# Fitting a minibinder to a Klebsiella pilin chaperone

A tyrosine in a loop was the landmark of this binding site, with an arginine beside it and a stretch of strands nearby. It belonged to a putative pilin chaperone from Klebsiella, the target of a 70-residue minibinder.

Target sequence, possibly one domain of the protein: MAAEKIAAEKALSWALAPTGNGLRVSNASARYITIDSITLNGQKHAAGMVAPFSSLEIAPKGVALRTLPAKFSFTTINDYGAVVNHNYPQ

Starting binder: DAELRRDLIGHYVGVLRRIARSPAPVRKNRRDLRRWRREFAAAFRALGPEASRALERLYDEYLRRVAARA

Structure prediction before any mutation:
Amino acid sequence: MAAEKIAAEKALSWALAPTGNGLRVSNASARYITIDSITLNGQKHAAGMVAPFSSLEIAPKGVALRTLPAKFSFTTINDYGAVVNHNYPQ
Amino acid sequence: DAELRRDLIGHYVGVLRRIARSPAPVRKNRRDLRRWRREFAAAFRALGPEASRALERLYDEYLRRVAARA
Repeated sequence: MAAEKIAAEKALSWALAPTGNGLRVSNASARYITIDSITLNGQKHAAGMVAPFSSLEIAPKGVALRTLPAKFSFTTINDYGAVVNHNYPQ
Repeated sequence: DAELRRDLIGHYVGVLRRIARSPAPVRKNRRDLRRWRREFAAAFRALGPEASRALERLYDEYLRRVAARA
């Protein structure tokens, strides 16, 4: 749990999506990472699975983003089915 | 490669296990099964038709498990 949480936090990086309509998360690891959701200003938004060395764009409906949020939270699901909570920045 | 395939299957099974244990209404759990089948589909397709069949078999198995707990 703790080591897995640290590994996910080290592997993931977050930026504003190039389109400006959401967030882009990048996975710098050789493992799949399943992001269940992100929480922005108390609102939960669906995310998805991020393949190794790949990126995923998350377009939160009803949220206009001009800059990367100063902080937010997200959850991952490990291969035992446990939900792991993470905070940005880590 | 075989490690990457096992890793992908493990992550999908992890999601399926979470849904199967959820006390949420059956309709929500079935909706979640469809969502994650969709989210994983492209990655399984990239591994080939055998992997795609495995994804579908796992989806069908867990759909039955969710229905049986209703």

All structures and outcomes here were predicted by computation, and none was tested in an experiment.

In the starting design, the binder's first helix laid L4, D7, L8 and H11 against that tyrosine, target Y32. Farther along, binder V15, R17, R18 and R21 met the target segment from I77 to V83. The second helix brought R35, W36 and F40 to the region around target T34, D36 and M49. Each trial mutated the best design so far, called the template, and was judged against it.

Trial 1. Bottom line on L4F: predicted binding was about the same. In the first helix, L4 had rested against target Y32 and P52, whereas the phenylalanine only grazed target A30 and Y32. Binder H11 gained a hydrogen bond to target D79, but binder D7 now sat near that like charge. These shifts may have offset one another, and the leucine stayed.

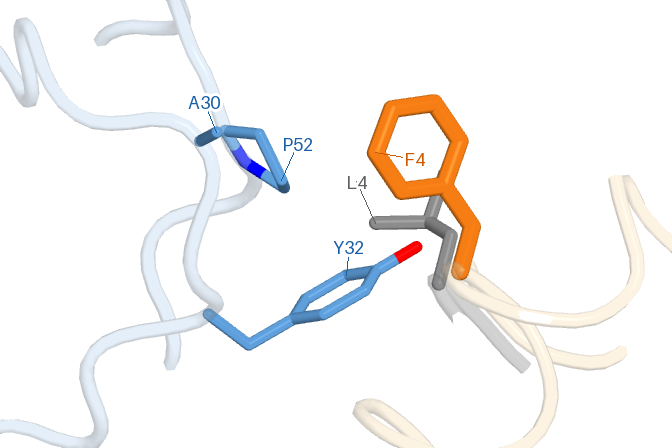
L4F beside target A30, Y32 and P52, with the old side chain in gray, the new one in orange and target residues in blue. Here and below, any dashes link polar atoms that lie close in one sampled model; the description keeps to bonds found in a majority of the models.

Trial 2. Checked in silico, L8F with G10L and R35L looked like a large downgrade. Binder L8 had leaned on target Y32, and G10 had skimmed target D79. In the second helix, R35 had formed a salt bridge with target D36 and hydrogen bonds to the D36 and A47 backbone. A leucine side chain can do neither, but the variant had no reliable placement on the target, and no single mutation could be blamed.

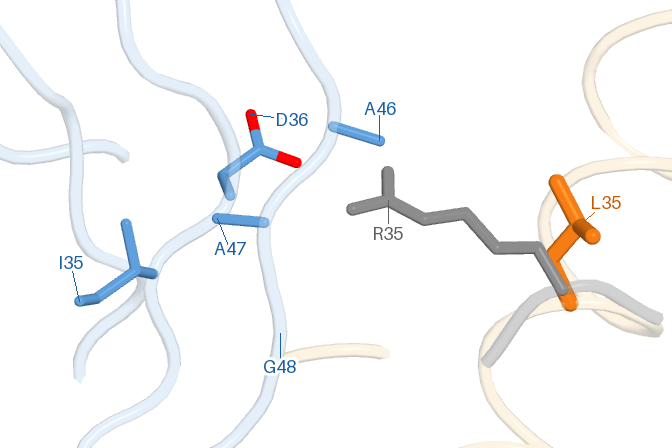
R35L near target D36, A47 and G48.

Trial 3. For the L8H and E39R variant, the predicted strength of binding shrank sharply. The pair put a polar ring where a leucine had met target Y32, and reversed a second-helix charge at the fringe of target A47, G48 and M49. Either could have hurt, and the modelled complex was too uncertain to show new contacts.

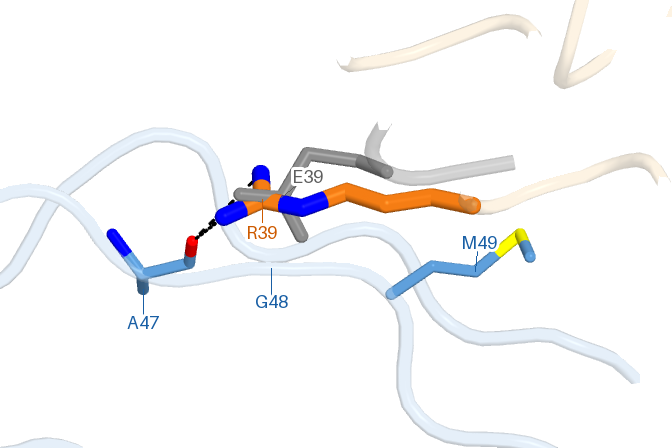
E39R alongside target A47, G48 and M49.

Trial 4. Bottom line on L8I: poorer predicted binding. Isoleucine matches leucine in size and greasiness but branches closer to the backbone. No dependable binding arrangement emerged, which suggested that the contact with target Y32, or the helix presenting it, relied on leucine's particular shape.

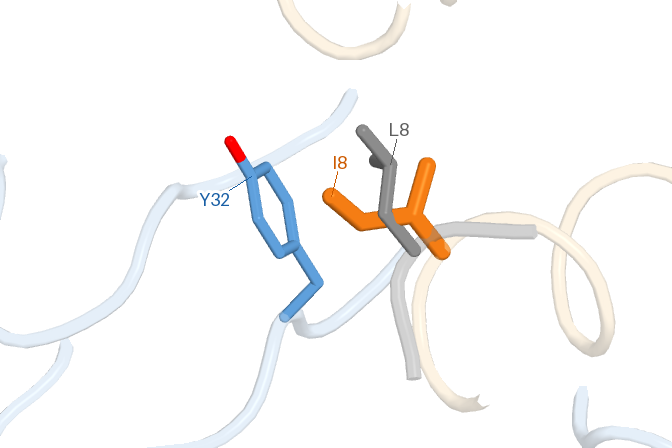
L8I next to target Y32.

Trial 5. In silico, E39F looked like a major step down. The glutamate had made only glancing contact with target A47, G48 and M49, so lost contacts hardly explained the drop. A bulky nonpolar ring may have been hard to accommodate there, though the variant could not be positioned with confidence.

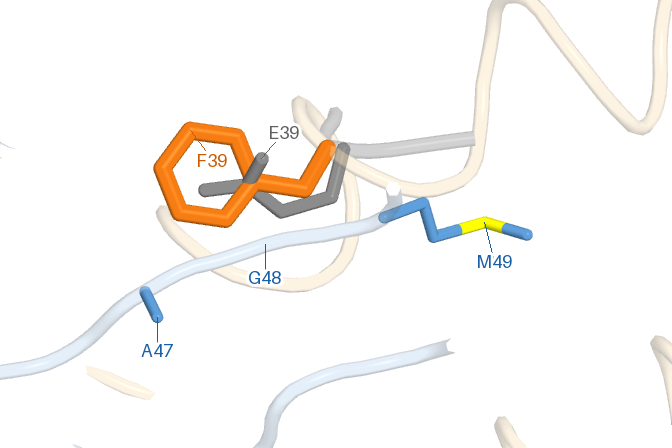
E39F with target A47, G48 and M49.

Trial 6. For the D7Y variant, computed binding weakened. Binder D7 had nestled against target R31 and Y32, forming a salt bridge with the arginine and a hydrogen bond to the Y32 backbone. Where the new tyrosine would sit was unresolved, but losing a short, negative partner for R31 was a plausible cause.

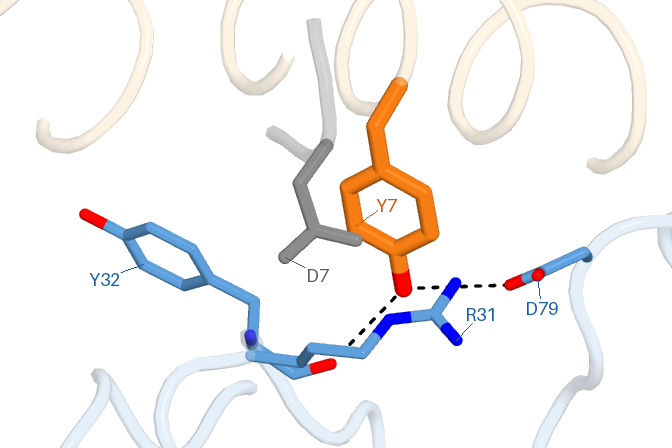
D7Y among target R31, Y32 and D79.

Trial 7. Bottom line on A43Y: binding was predicted to be poorer. This second-helix alanine had lain just within reach of target Y32 and M49. The much larger tyrosine yielded no convincing complex, perhaps because the space between them was too tight for a ring.

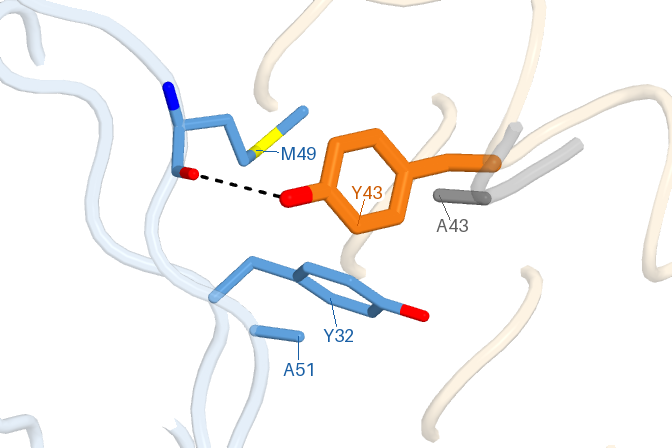
A43Y near target Y32, M49 and A51.

Trial 8. Checked by computation, G14P with R35Q looked like a severe downgrade. Binder G14 had faced target I77 through G81 with little contact, and proline tends to distort a helix. Glutamine, meanwhile, removed the charge that had paired binder R35 with target D36. Both were plausible liabilities, but they came together and left no trustworthy bound structure.

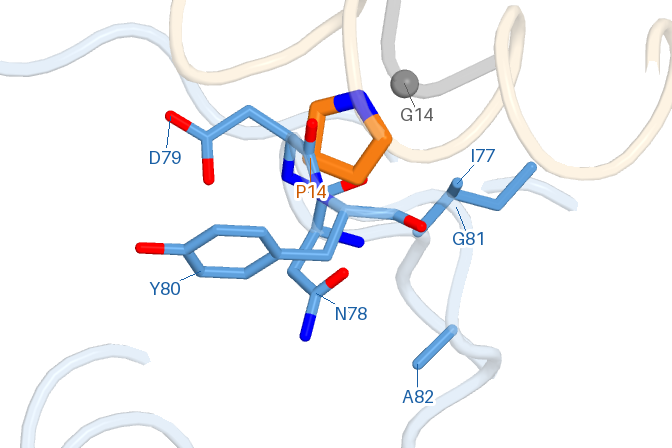
G14P, with the variant laid onto the template's pose, beside target I77 through A82.

Trial 9. For the F40Y variant, the predicted strength of binding grew greatly. In the second helix, F40 had pressed against target T34 and M49. Tyrosine kept the M49 contact and hydrogen-bonded to T34, probably suiting a spot with both a greasy neighbor and a polar one. Binder R18 also gained a salt bridge to target D36, while binder H11 traded its Y32 packing and T34 hydrogen bond for contact with target N78. This variant became the template.

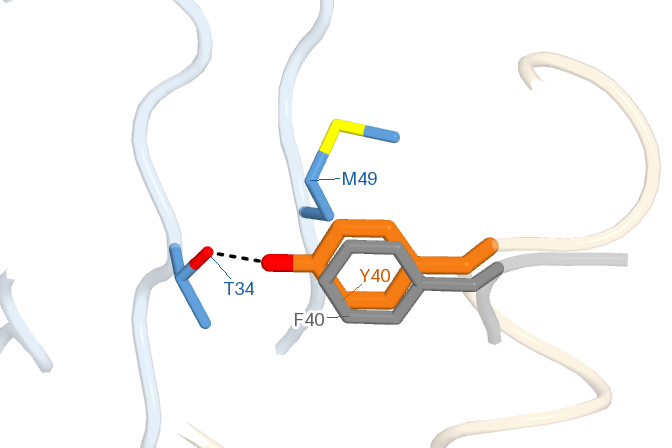
F40Y with target T34 and M49.

Trial 10. Bottom line on V13R, A42R and L47F: improved predicted binding. Neither position 13 in the first helix nor 42 in the second had lasting target contact before or after, and F47 only came to brush target Y32. Binder H11 shifted its packing from target N78 back to Y32, and binder R17 regained a hydrogen bond to the target D79 backbone. The benefit may have been indirect, and all three mutations were carried forward.

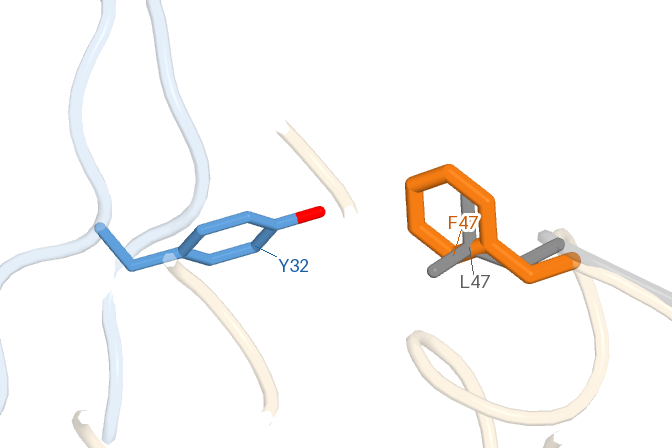
L47F near target Y32.

Trial 11. In silico, E39V looked like a steep downgrade. The glutamate's faint contacts with target A47, G48 and M49 dwindled to a faint contact with M49, too little change to explain the result. Valine's lower preference for helices, or the missing charge, may have mattered more.

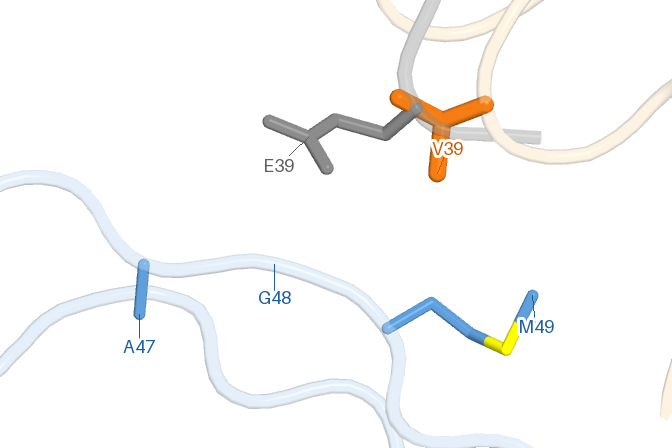
E39V beside target A47, G48 and M49.

Trial 12. For the H11V, W36F and F47Y variant, expected binding fell a long way. Valine removed the group by which H11 had hydrogen-bonded to the target Y32 backbone. Phenylalanine shrank the ring that had covered target T34, D36 and G48, and tyrosine added a hydroxyl near target Y32. No credible complex resulted, and the individual effects remained unknown.

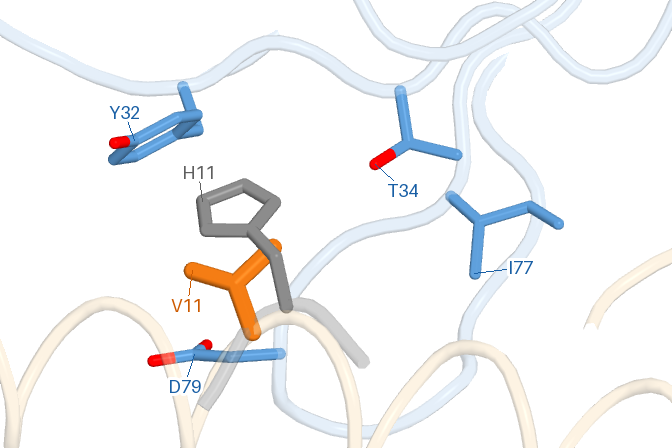
H11V, with the variant laid onto the template's pose, among target Y32, T34, I77 and D79.

Trial 13. Bottom line on D7S: much poorer predicted binding. Serine made only light contact with target R31 and Y32, giving up the salt bridge and the backbone hydrogen bond. Since both a large and a small neutral replacement had now fared badly, the aspartate's charge seemed important.

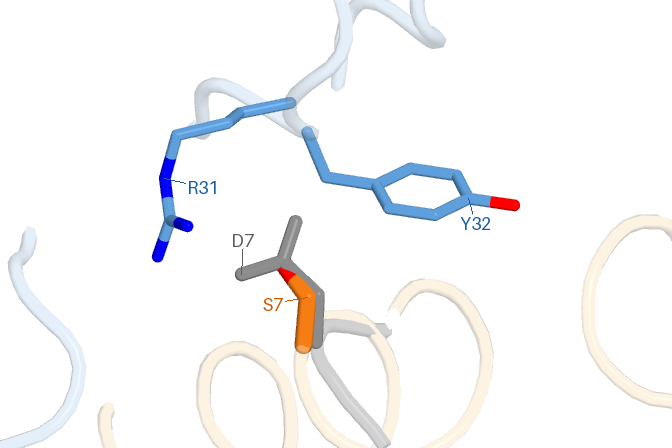
D7S facing target R31 and Y32.

Trial 14. Checked in silico, L4K with L8Y looked like a big step backward. Both leucines had supplied nonpolar surface to target Y32. A charge at one position or a bulky ring at the other may have disturbed that fit, but the prediction was too uncertain to place either.

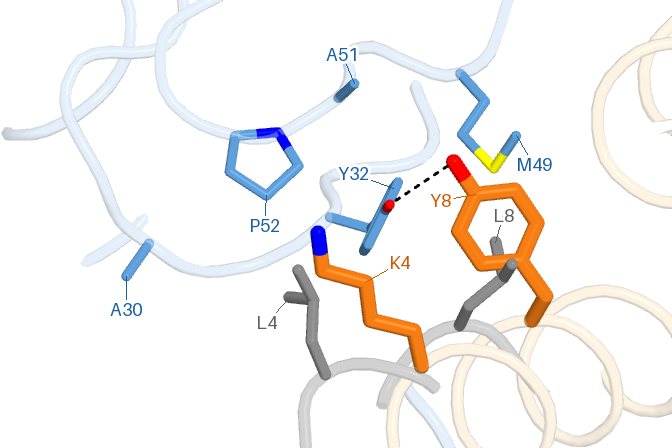
L4K and L8Y near target A30, Y32, M49 and P52.

Trial 15. For the E39T and Y40F variant, modelled binding weakened. Binder T39 only skimmed target G48 and M49. F40 still lay against M49 but lost the hydrogen bond to target T34, which bonded with binder H11 again. This fitted the value of the hydroxyl suggested by trial 9, although E39T may have contributed.

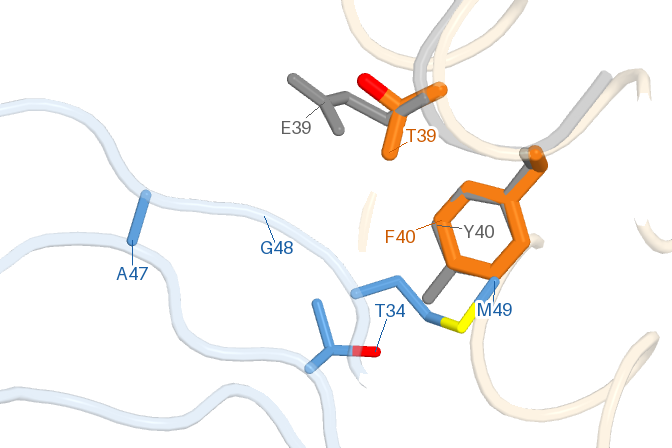
E39T and Y40F with target T34, A47, G48 and M49.

Trial 16. Bottom line on R35I: far poorer computed binding. In this template, R35 hydrogen-bonded to the backbone of target A47, whereas isoleucine made no sustained target contact. The position apparently needed arginine's reach and hydrogen-bond donors, and new packing between binder V15 and target T34 did not compensate.

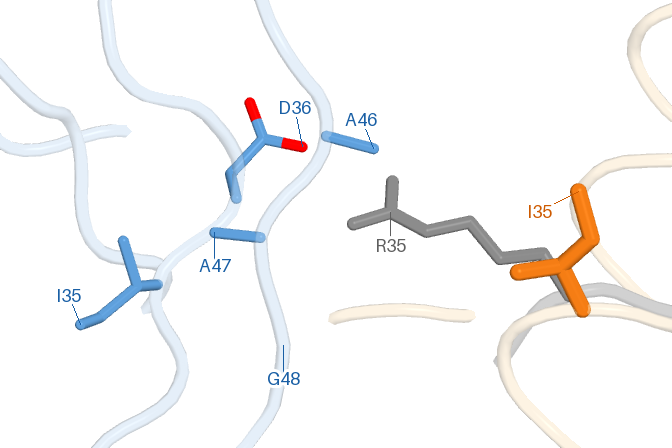
R35I near target D36, A47 and G48.

Trial 17. In silico, R17F looked like a downgrade. This first-helix arginine had donated a hydrogen bond to the backbone of target D79, while phenylalanine merely grazed target Y80. The loop's backbone seemed to reward a polar partner more than its tyrosine rewarded another ring.

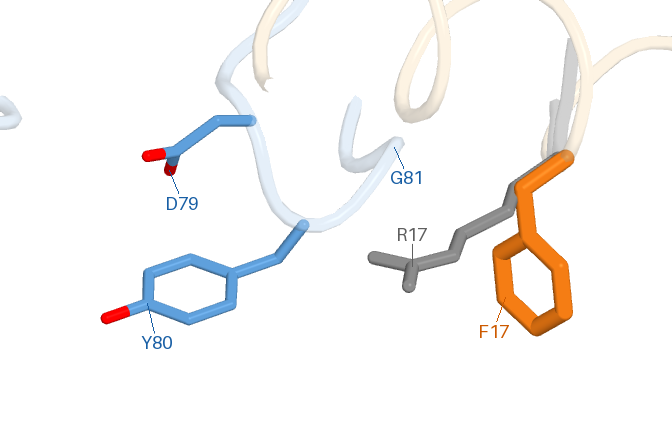
R17F beside target D79, Y80 and G81.

Trial 18. For the L4R and H11A variant, the predicted strength of binding grew. R4 lay against target Y32 and P52, where the template's leucine reached only Y32, perhaps thanks to arginine's length and flat tip. A11 kept only light contacts, losing the histidine's packing and backbone hydrogen bond with Y32. Binder V15 and R17 gained packing against target T34 and Y80, respectively, although binder R18 lost its salt bridge and binder D7 neared the like charge of target D79. Neither mutation could be credited alone, and both entered the template.

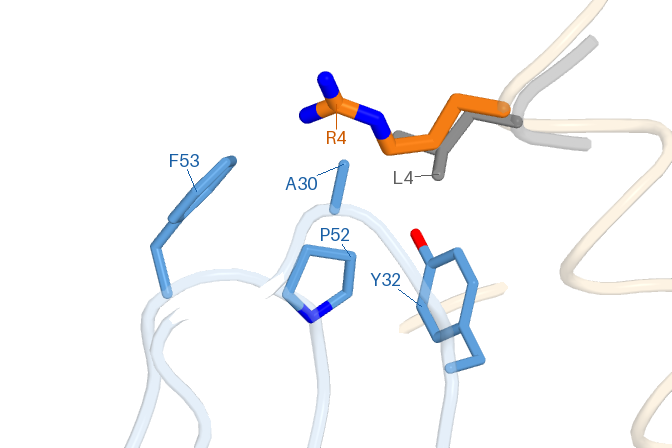
L4R among target A30, Y32, P52 and F53.

Trial 19. Bottom line on D7N with L8G: poorer predicted binding. N7 touched and hydrogen-bonded to target R31, but lost the salt bridge and its hold on target Y32. G8, lacking a side chain, scarcely reached Y32. Binder A43 settled against that ring, apparently without making up the difference, and the template stood.

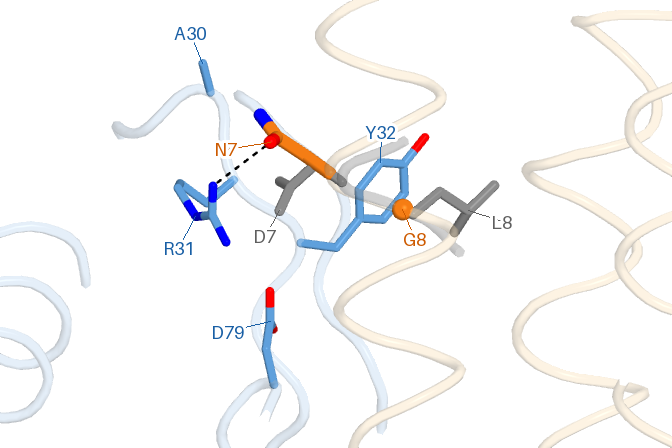
D7N and L8G near target A30, R31, Y32 and D79.

The best design was the one from trial 18, carrying L4R, H11A, V13R, F40Y, A42R and L47F. It was predicted to bind far better than the starting design, with a confidently modelled interface.

Final binder: DAERRRDLIGAYRGVLRRIARSPAPVRKNRRDLRRWRREYARAFRAFGPEASRALERLYDEYLRRVAARA

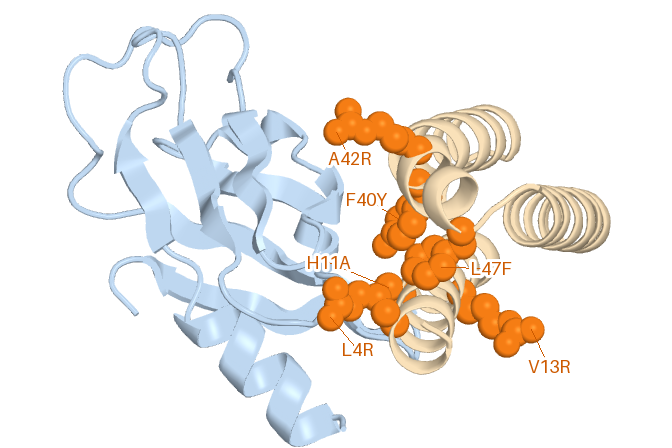
The whole final complex, with the target in pale blue, the binder in pale orange and side chains that differ from the start as orange spheres.

What did this target want from a binder? Around target R31 and Y32, the predictions favored aspartate at binder position 7, for a salt bridge and a backbone hydrogen bond, and leucine at 8 against the ring. Arginine at 4 and alanine at 11 were favored as a pair. At 40 they preferred tyrosine, which could lie against target M49 while hydrogen-bonding to T34, the only gain traced to a single mutation.

The predictions also favored arginines at binder positions 17 and 35, reaching the target backbone at D79 and A47. Binder V15, R18 and W36 supplied further packing, and R21 a hydrogen bond to the target Y80 backbone, though none of these was tested alone.

The changes to avoid, on these predictions, were removing the charge at 7, putting nonpolar residues at 17 or 35, and placing a large ring at 43. Every variant that replaced binder L8 or E39 also lost ground, and E39 showed that a residue could matter while making hardly any contact with the target.